# A minibinder on a pentapeptide repeat protein, one side chain at a time

Our starting design was a 64-residue minibinder that laid two helices against the loops and strands of its target, a pentapeptide repeat-containing protein.

The starting binder: GGLNKEKMTKAEREEQVKKLKYFKKSIEEDLEALKGDNSEEAIKEKKLLNRYLEKVEKLIAYYS

The target: MNARKAKIAPPRLTPVRPAGLEEGGAPDFRRGGRYDGVRFHRADADGLELTGITFADCEFDGASFNGTQLRGAGFRDCILAEVYAPVLTAARAELRDVEIRNARWGSAELQDSSWQSVRIDGGKLDFLNLRGARLLDVQISDCIINELDLGSCAATRVALKNCTIGSLDVSGARLQDFDLRGTEFRSISGLGSLAGAVVDEDQLALLAPLLAAQLGITVA

Co-folded model of the target and the binder:
């Protein structure tokens, strides 16, 4: 059977092109500080208390946020390239017009965060916790993710392209134009919340016994 | 920085250590995959991964 081409609204992504950047570094960082038009090459922010810090029109190249407190941090018109974060503590962070490239993240706590026009391209994100997040126009491509928690999130025009995901949790999520096609996942929970998701035929075959069980259908 | 272990329960610290050990193992697997690769790019990547390995080991000790 030929799959009909579904009408899917793809993520609407604003290109991020910071220009005329001044050079800066982690010694400049302050809790609640605001930084505009700065390039941070290999900034070492490990262990810093940076609650409410905001960055606009900034580029991070090889920065380390190991154990950095980033609750409520804001990033707008930023490039985060090759950021290292074994423990990323960023609940309620706000990301708008952000490109994340080749991330190396361990335990990433981004509960209740707000994402608008965000691209993650390449990397390994071991435990990505987006529970309760609002995701609008997000593309995650070419990533390896051991656990992706989207529980209770609101996701509109979100695409997971060419990713490998261990476990995917969408329990209680509200999804619209949530495109899973071309991504491999080993397990999924929250099957009752899949309205608004788009899958390919290989994914449907994987999901079929789980959907049958959800509906109380016995397969023998 | 980040989470102060004195404000964490024992169960919370144990869960964090489990995730950090997973992260450490991921680094070790990447290093193993680069074994025998002597290109300039691989040498640079191995140095970076070893620096990350040292850092994550310190975090594991901190939360343990």
């Amino acid at each position: 059977m030929n799959a009909r081409k579904a009408k899917i609204a793809p993520p609407r992504l604003t290109p991020v092109r910071p220009a005329g950047l001044e050079e800066g570094g982690a010694p400049d960082f302050r809790r609640g500080g605001r930084y505009d038009g700065v390039r941070f090459h290999r900034a070492d922010a490990d262990g810093l208390e940076l609650t409410g810090i905001t960055f606009a029109d900034c580029e991070f190249d090889g920065a380390s946020f190991n154990g950095t407190q980033l609750r409520g941090a804001g990033f707008r018109d930023c490039i985060l390239a090759e950021v290292y974060a074994p423990v990323l503590t960023a609940a309620r962070a706000e990301l708008r017009d952000v490109e994340i490239r080749n991330a190396r993240w361990g335990s990433a706590e981004l509960q209740d965060s707000s994402w608008q026009s965000v691209r993650i391209d390449g990397g390994k994100l071991d435990f990505l916790n987006l529970r309760g997040a609002r995701l609008l126009d997000v593309q995650i491509s070419d990533c390896i993710i051991n656990e992706l928690d989207l529980g209770s999130c609101a996701a509109t025009r979100v695409a997971l392209k060419n990713c490998t995901i261990g476990s995917l949790d969408v329990s209680g999520a509200r999804l619209q134009d949530f495109d899973l096609r071309g991504t491999e996942f080993r397990s999924i929970s929250g099957l009752g919340s899949l309205a608004g998701a788009v899958v390919d035929e290989d994914q449907l075959a994987l999901l079929a016994p789980l959907l049958a069980a959800q509906l109380g259908i016995t397969v023998a | 920085g980040g989470l102060n272990k004195e404000k964490m329960t024992k169960a919370e610290r144990e869960e964090q250590v489990k995730k950090l050990k997973y992260f450490k193992k991921s680094i070790e697997e990447d290093l193993e995959a680069l074994k025998g690769d002597n290109s300039e790019e691989a040498i640079k990547e191995k140095k970076l991964l070893n620096r990350y390995l040292e850092k994550v080991e310190k975090l594991i000790a901190y939360y343990s």

On the binder's first helix, Phe23 nestled among target residues Tyr84, Pro86, Arg104, Trp105 and Gly106, while Ser26 and Asp30 made polar contacts with the target's Arg104. From the second helix, Tyr52 rested on target Tyr84, and Leu59 on target Asn66 and Pro86. All structures and binding effects here were predicted, and none was measured.

Each round made one replacement in the template, meaning the best design so far.

## Round 1: Ile27→Val

With Ile27→Val, predicted binding appeared unaffected. Both side chains only grazed target Arg104 from the first helix, so trimming one carbon presumably cost little. The template kept isoleucine.

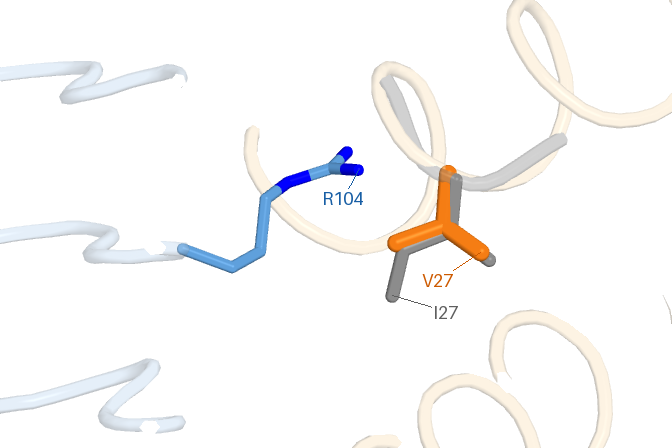
Ile27→Val beside target Arg104, with the old side chain gray, the new one orange and the target's residues blue. Dashes in these pictures mark polar contacts in a single prediction; the text follows the consensus of the predictions, so the two can differ.

## Round 2: Phe23→Gln

Phe23→Gln left the binder's predicted affinity about the same. Of the ring's broad set of partners, glutamine retained only target Pro86. Elsewhere, binder Leu3 gained contact with target Gly67 and binder Tyr52 with target Arg104, which may have compensated. Phenylalanine stayed.

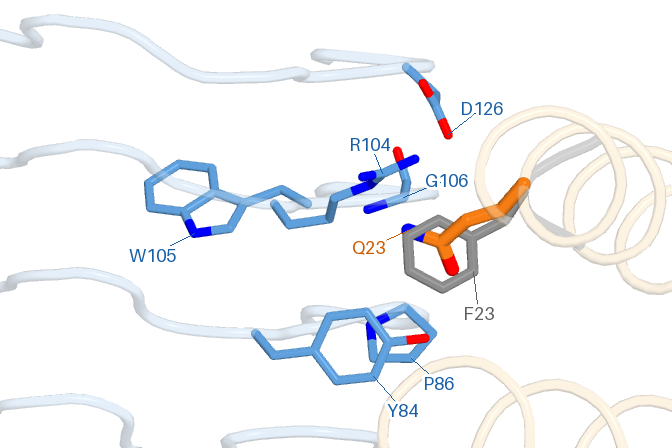
Phe23→Gln among target Tyr84, Pro86, Arg104 and Trp105.

## Round 3: Phe23→Tyr

The computed verdict on Phe23→Tyr was a neutral change. Tyrosine kept most of the ring's packing and hydrogen-bonded to the backbone of target Arg104, but lost target Tyr84. It looked like an even trade, and the template was unchanged.

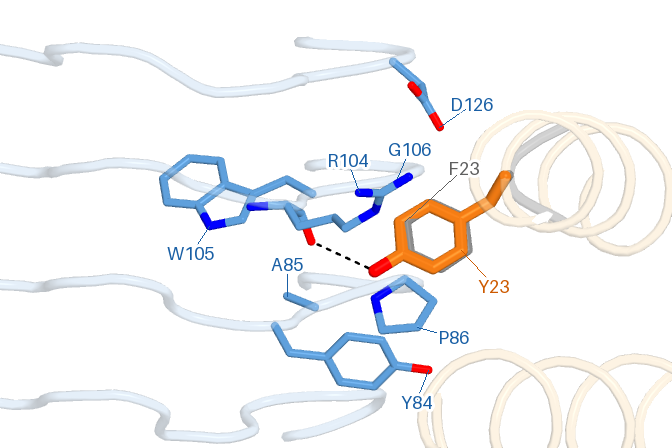
Phe23→Tyr with target Tyr84, Pro86, Arg104 and Gly106.

## Round 4: Lys55→Leu

In the presence of Lys55→Leu, modelled binding appeared much as before. This second-helix lysine had formed a salt bridge with target Asp46, whereas leucine merely brushed target Asp46 and Asn66. That particular bridge apparently contributed little, and the replacement was not adopted.

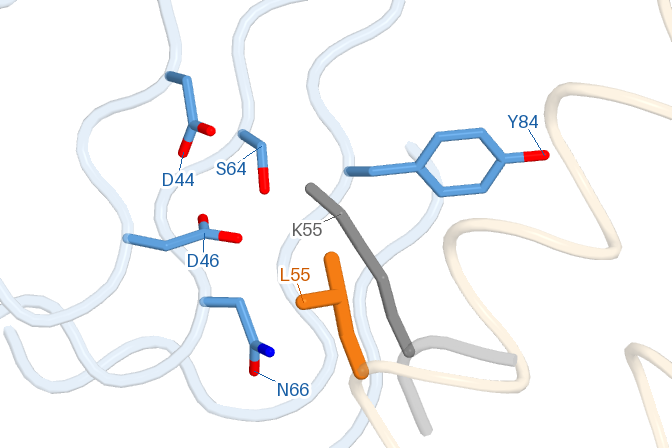
Lys55→Leu near target Asp46, Ser64 and Asn66.

## Round 5: Gly2→His

Gly2→His did not appreciably alter predicted affinity. In the binder's opening loop, glycine had made a backbone-to-backbone hydrogen bond with target Gly67. Histidine gave it up and only skimmed target Asp46 and Gly47, suggesting that the bond was dispensable. The template kept glycine.

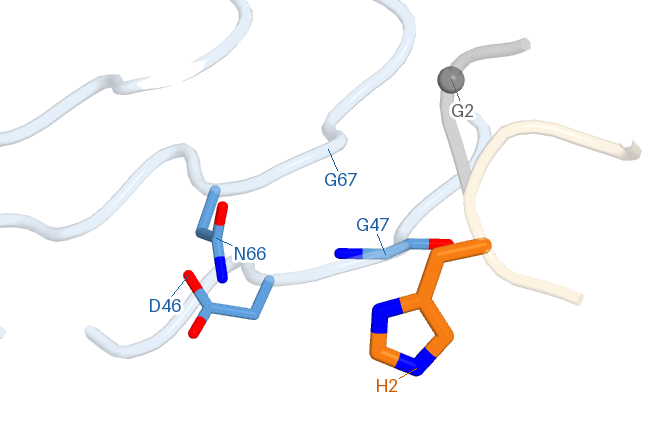
Gly2→His near target Asp46, Gly47 and Gly67, with the old binder laid onto the new pose.

## Round 6: Ser26→Phe

For Ser26→Phe, the prediction was a large setback. Serine had hydrogen-bonded to target Arg104 from the first helix, and the variant could not be placed reliably on the target. A bulky ring with no hydroxyl probably suited this polar spot poorly, so serine remained.

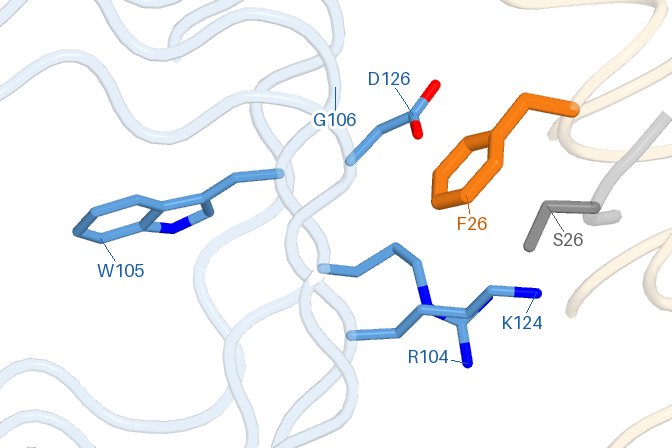
Ser26→Phe with target Arg104, Lys124 and Asp126.

## Round 7: Leu59→Lys

With Leu59→Lys, predicted binding appeared enhanced. Leucine had lain against target Asn66 and Pro86, while lysine leaned on target Asp46, bringing a positive charge toward an acid.

Over on the first helix, binder Ser26 gained hydrogen bonds to target Lys124 and Asp126, although some packing along that helix was lost. The benefit may have come from the charge, the adjusted fit or both. Lys59 entered the template.

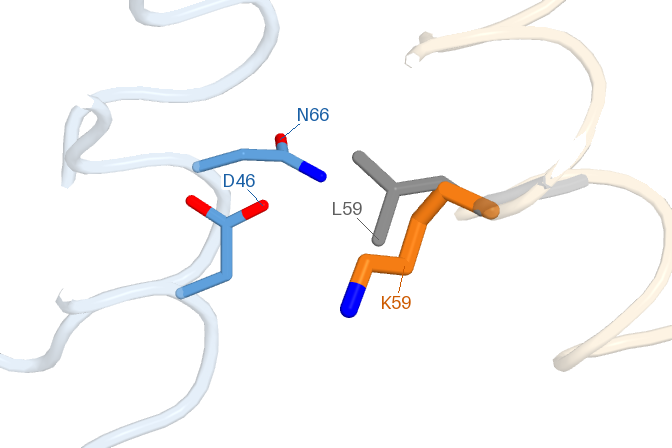
Leu59→Lys beside target Asp46 and Asn66, with the old binder laid onto the new pose.

## Round 8: Lys59→Tyr

Lys59→Tyr decreased the binder's predicted affinity. The uncharged ring left target Asp46 for Asn66, and binder Ser26 lost both of its new hydrogen bonds. This reversal suggested that position 59 influenced how the other helix sat. Lysine was retained.

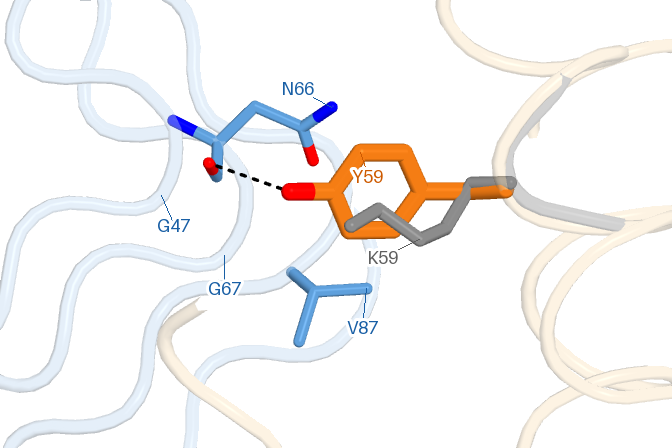
Lys59→Tyr near target Asn66, Gly67 and Val87, with the old binder laid onto the new pose.

## Round 9: Leu48→Lys

Leu48→Lys came out as a predicted improvement. Either side chain at this second-helix position made only glancing contact with target Glu82, while binder Gln16 newly settled against target Val87. Lysine may have been attracted to the nearby acid, but these contacts did not clearly explain the gain. Lys48 joined Lys59 in the template.

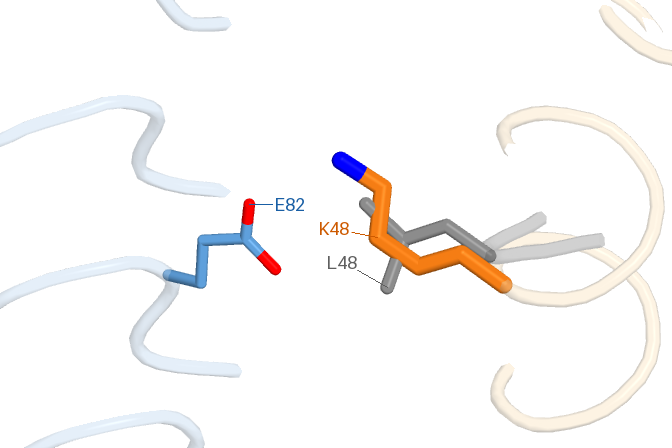
Leu48→Lys beside target Glu82.

## Round 10: Phe23→Lys

In the presence of Phe23→Lys, modelled binding appeared sharply diminished. The ring had packed against several target residues, Arg104 among them, and with lysine no dependable arrangement emerged. Glutamine had been tolerated earlier, so losing the ring was an incomplete explanation; a positive charge beside that arginine may have added a penalty. The template stood.

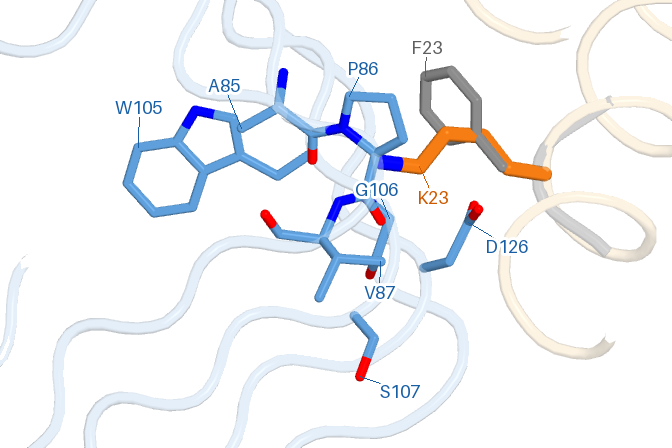
Phe23→Lys near target Pro86, Trp105 and Gly106, with the variant laid onto the earlier design's pose.

## Round 11: Gln16→Tyr

Gln16→Tyr greatly increased the binder's predicted affinity. On the first helix, glutamine had rested on target Val87 alone. Tyrosine kept that contact, extended to target Gly67 and hydrogen-bonded to target Asn66. A broad ring with a polar tip plausibly suited this mix of nonpolar surface and polar loop.

Meanwhile, binder Lys59 formed a salt bridge with target Asp46, and binder Ile27 closed onto target Arg104. Tyr16 was carried forward with both lysines.

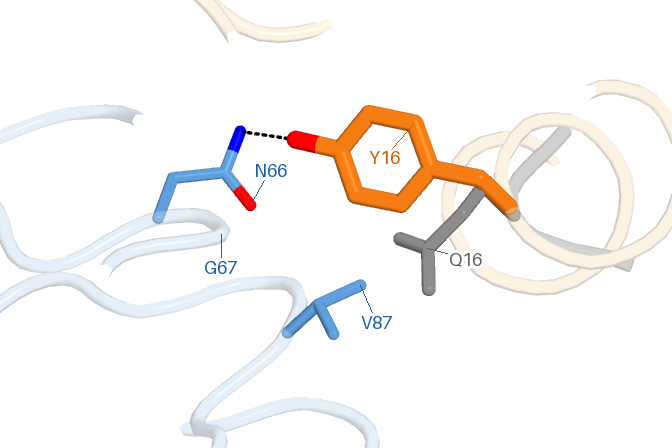
Gln16→Tyr with target Asn66, Gly67 and Val87.

## Round 12: Tyr16→Ile

The computed result for Tyr16→Ile was a large setback. Shorter, branched and without a hydroxyl, isoleucine lost target Asn66 and Gly67 and scarcely reached Val87. Binder Ser26 also lost its bond to target Asp126. Hydrophobicity alone seemed insufficient here, and tyrosine stayed.

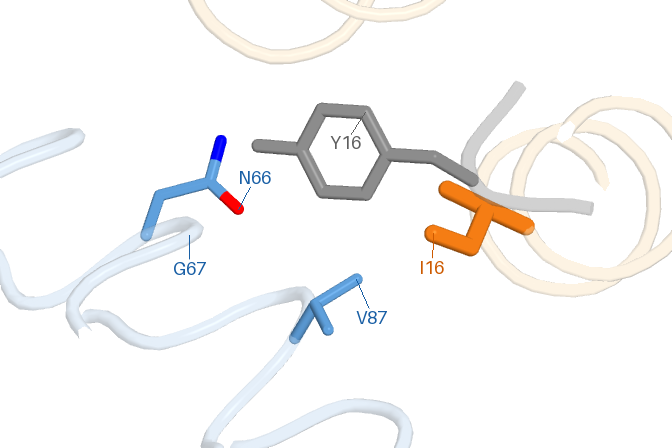
Tyr16→Ile with target Asn66, Gly67 and Val87.

## Round 13: Tyr22→Lys

With Tyr22→Lys, predicted binding appeared essentially unaffected. The first-helix ring had lain on target Asp126 and Phe127, whereas lysine made a salt bridge with target Glu147. One kind of contact may have substituted for the other. The template kept tyrosine.

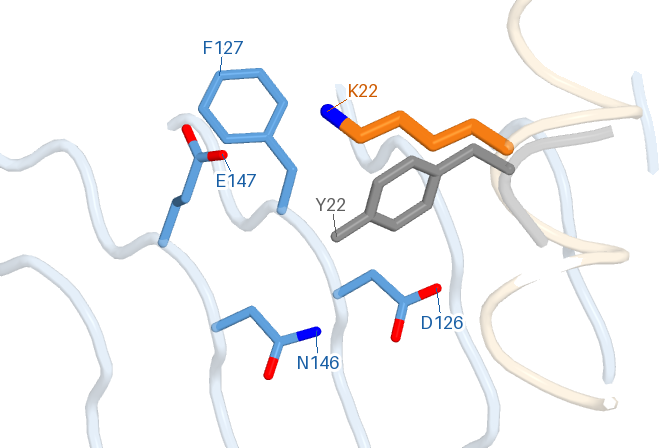
Tyr22→Lys near target Asp126, Phe127 and Glu147.

## Round 14: Lys59→Gly

Lys59→Gly lowered the computed affinity. Removing the side chain erased the salt bridge to target Asp46 and left no lasting contact there. Binder Lys48 also lost a salt bridge that it had by then formed with target Glu82. Glycine's flexibility may have loosened the helix too, and the replacement was dropped.

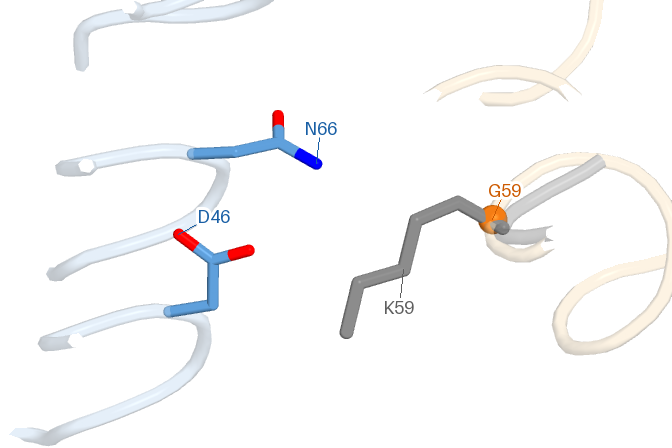
Lys59→Gly beside target Asp46 and Asn66.

## Round 15: Tyr52→Trp

For Tyr52→Trp, the prediction was a setback. Both residues packed against target Tyr84 and Arg104 and made a backbone hydrogen bond with the former, so local contacts offered no explanation. Farther away, binder Tyr16 lost target Gly67 and binder Lys59 lost its salt bridge, hinting that the larger ring disturbed the overall fit. Tyr52 remained.

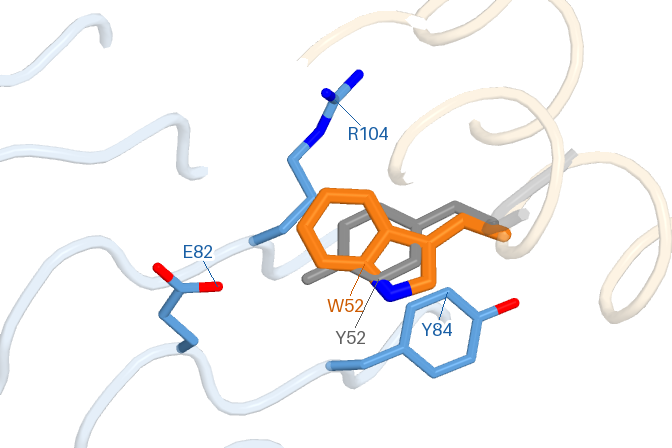
Tyr52→Trp with target Glu82, Tyr84 and Arg104.

## Round 16: Tyr22→Phe

In the presence of Tyr22→Phe, modelled binding appeared about the same. Phenylalanine covered target Asp126 and Phe127 just as tyrosine had, so the hydroxyl seemed unnecessary. The template did not change.

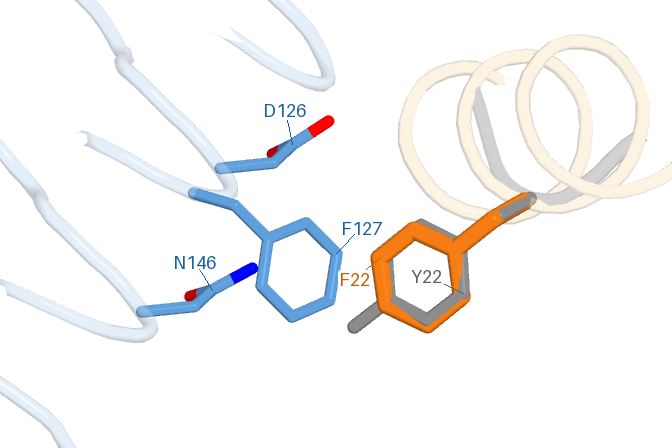
Tyr22→Phe near target Asp126, Phe127 and Asn146.

## Round 17: Phe23→Leu

Phe23→Leu steeply reduced predicted affinity. The ring had spanned the target loops carrying Pro86 and Trp105, while the leucine variant yielded no trustworthy placement. Its branched shape may have fitted poorly where flat rings and glutamine were accepted, though there were no contacts to confirm this. Phenylalanine was kept.

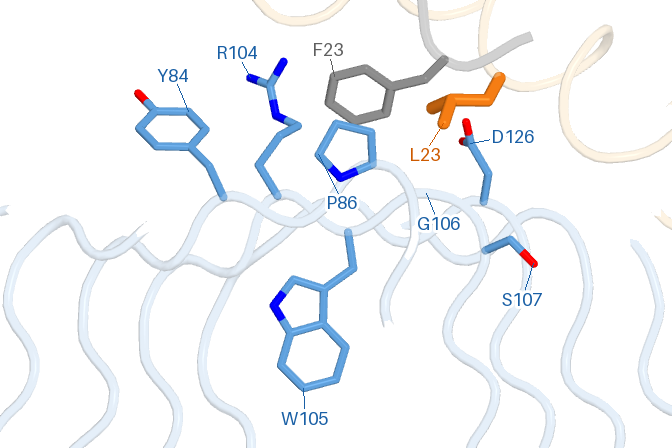
Phe23→Leu among target Tyr84, Pro86, Arg104 and Trp105.

## Round 18: Leu3→Glu

Leu3→Glu was computed to be a neutral change. Leucine had touched target Gly47 from the opening loop, and glutamate found no steady partner. That contact seemed to matter little, and the template kept leucine.

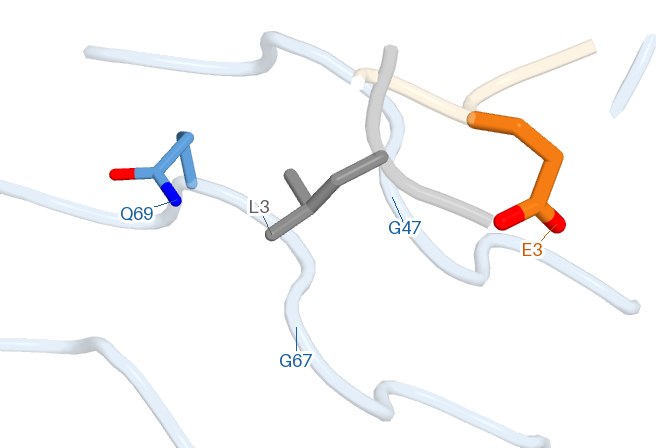
Leu3→Glu near target Gly47, Gly67 and Gln69.

## The final design and what the target wants

The best design overall was the template from round 11, Gln16→Tyr/Leu48→Lys/Leu59→Lys. It was predicted to bind far better than the start, with a confidently modelled interface.

Its sequence: GGLNKEKMTKAEREEYVKKLKYFKKSIEEDLEALKGDNSEEAIKEKKKLNRYLEKVEKKIAYYS

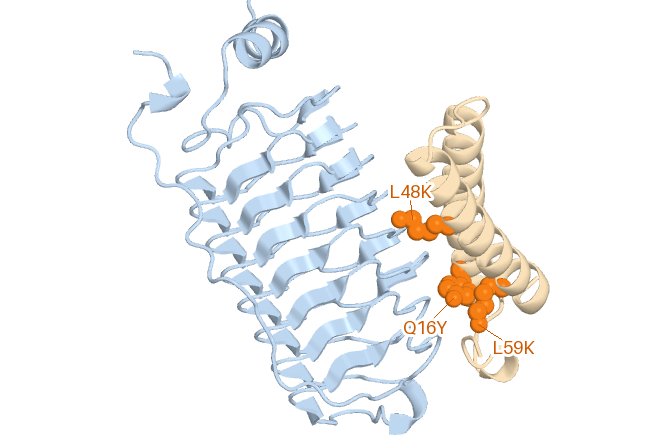
The whole final complex, with the target pale blue, the binder pale orange and the side chains that differ from the start as orange spheres.

So what did the predictions favor? On the binder's first helix, they favored tyrosine at 16, able both to pack against target Gly67 and Val87 and to hydrogen-bond to Asn66. Position 23 suited phenylalanine, with tyrosine and glutamine tolerated in the starting design. A small, polar serine at 26 met target Arg104, Lys124 and Asp126. Binder Asp30 paired with the two basic residues in that group, although it was never varied.

On the second helix, the predictions favored lysines at 48 and 59, facing target Glu82 and Asp46, and tyrosine at 52 against target Tyr84. Binder positions 2, 3, 22, 27 and 55 tolerated the replacements tried.

The choices to avoid most, by these predictions, were isoleucine at 16, lysine or leucine at 23, and phenylalanine at 26, followed by tryptophan at 52 and an uncharged leucine, tyrosine or glycine at 59.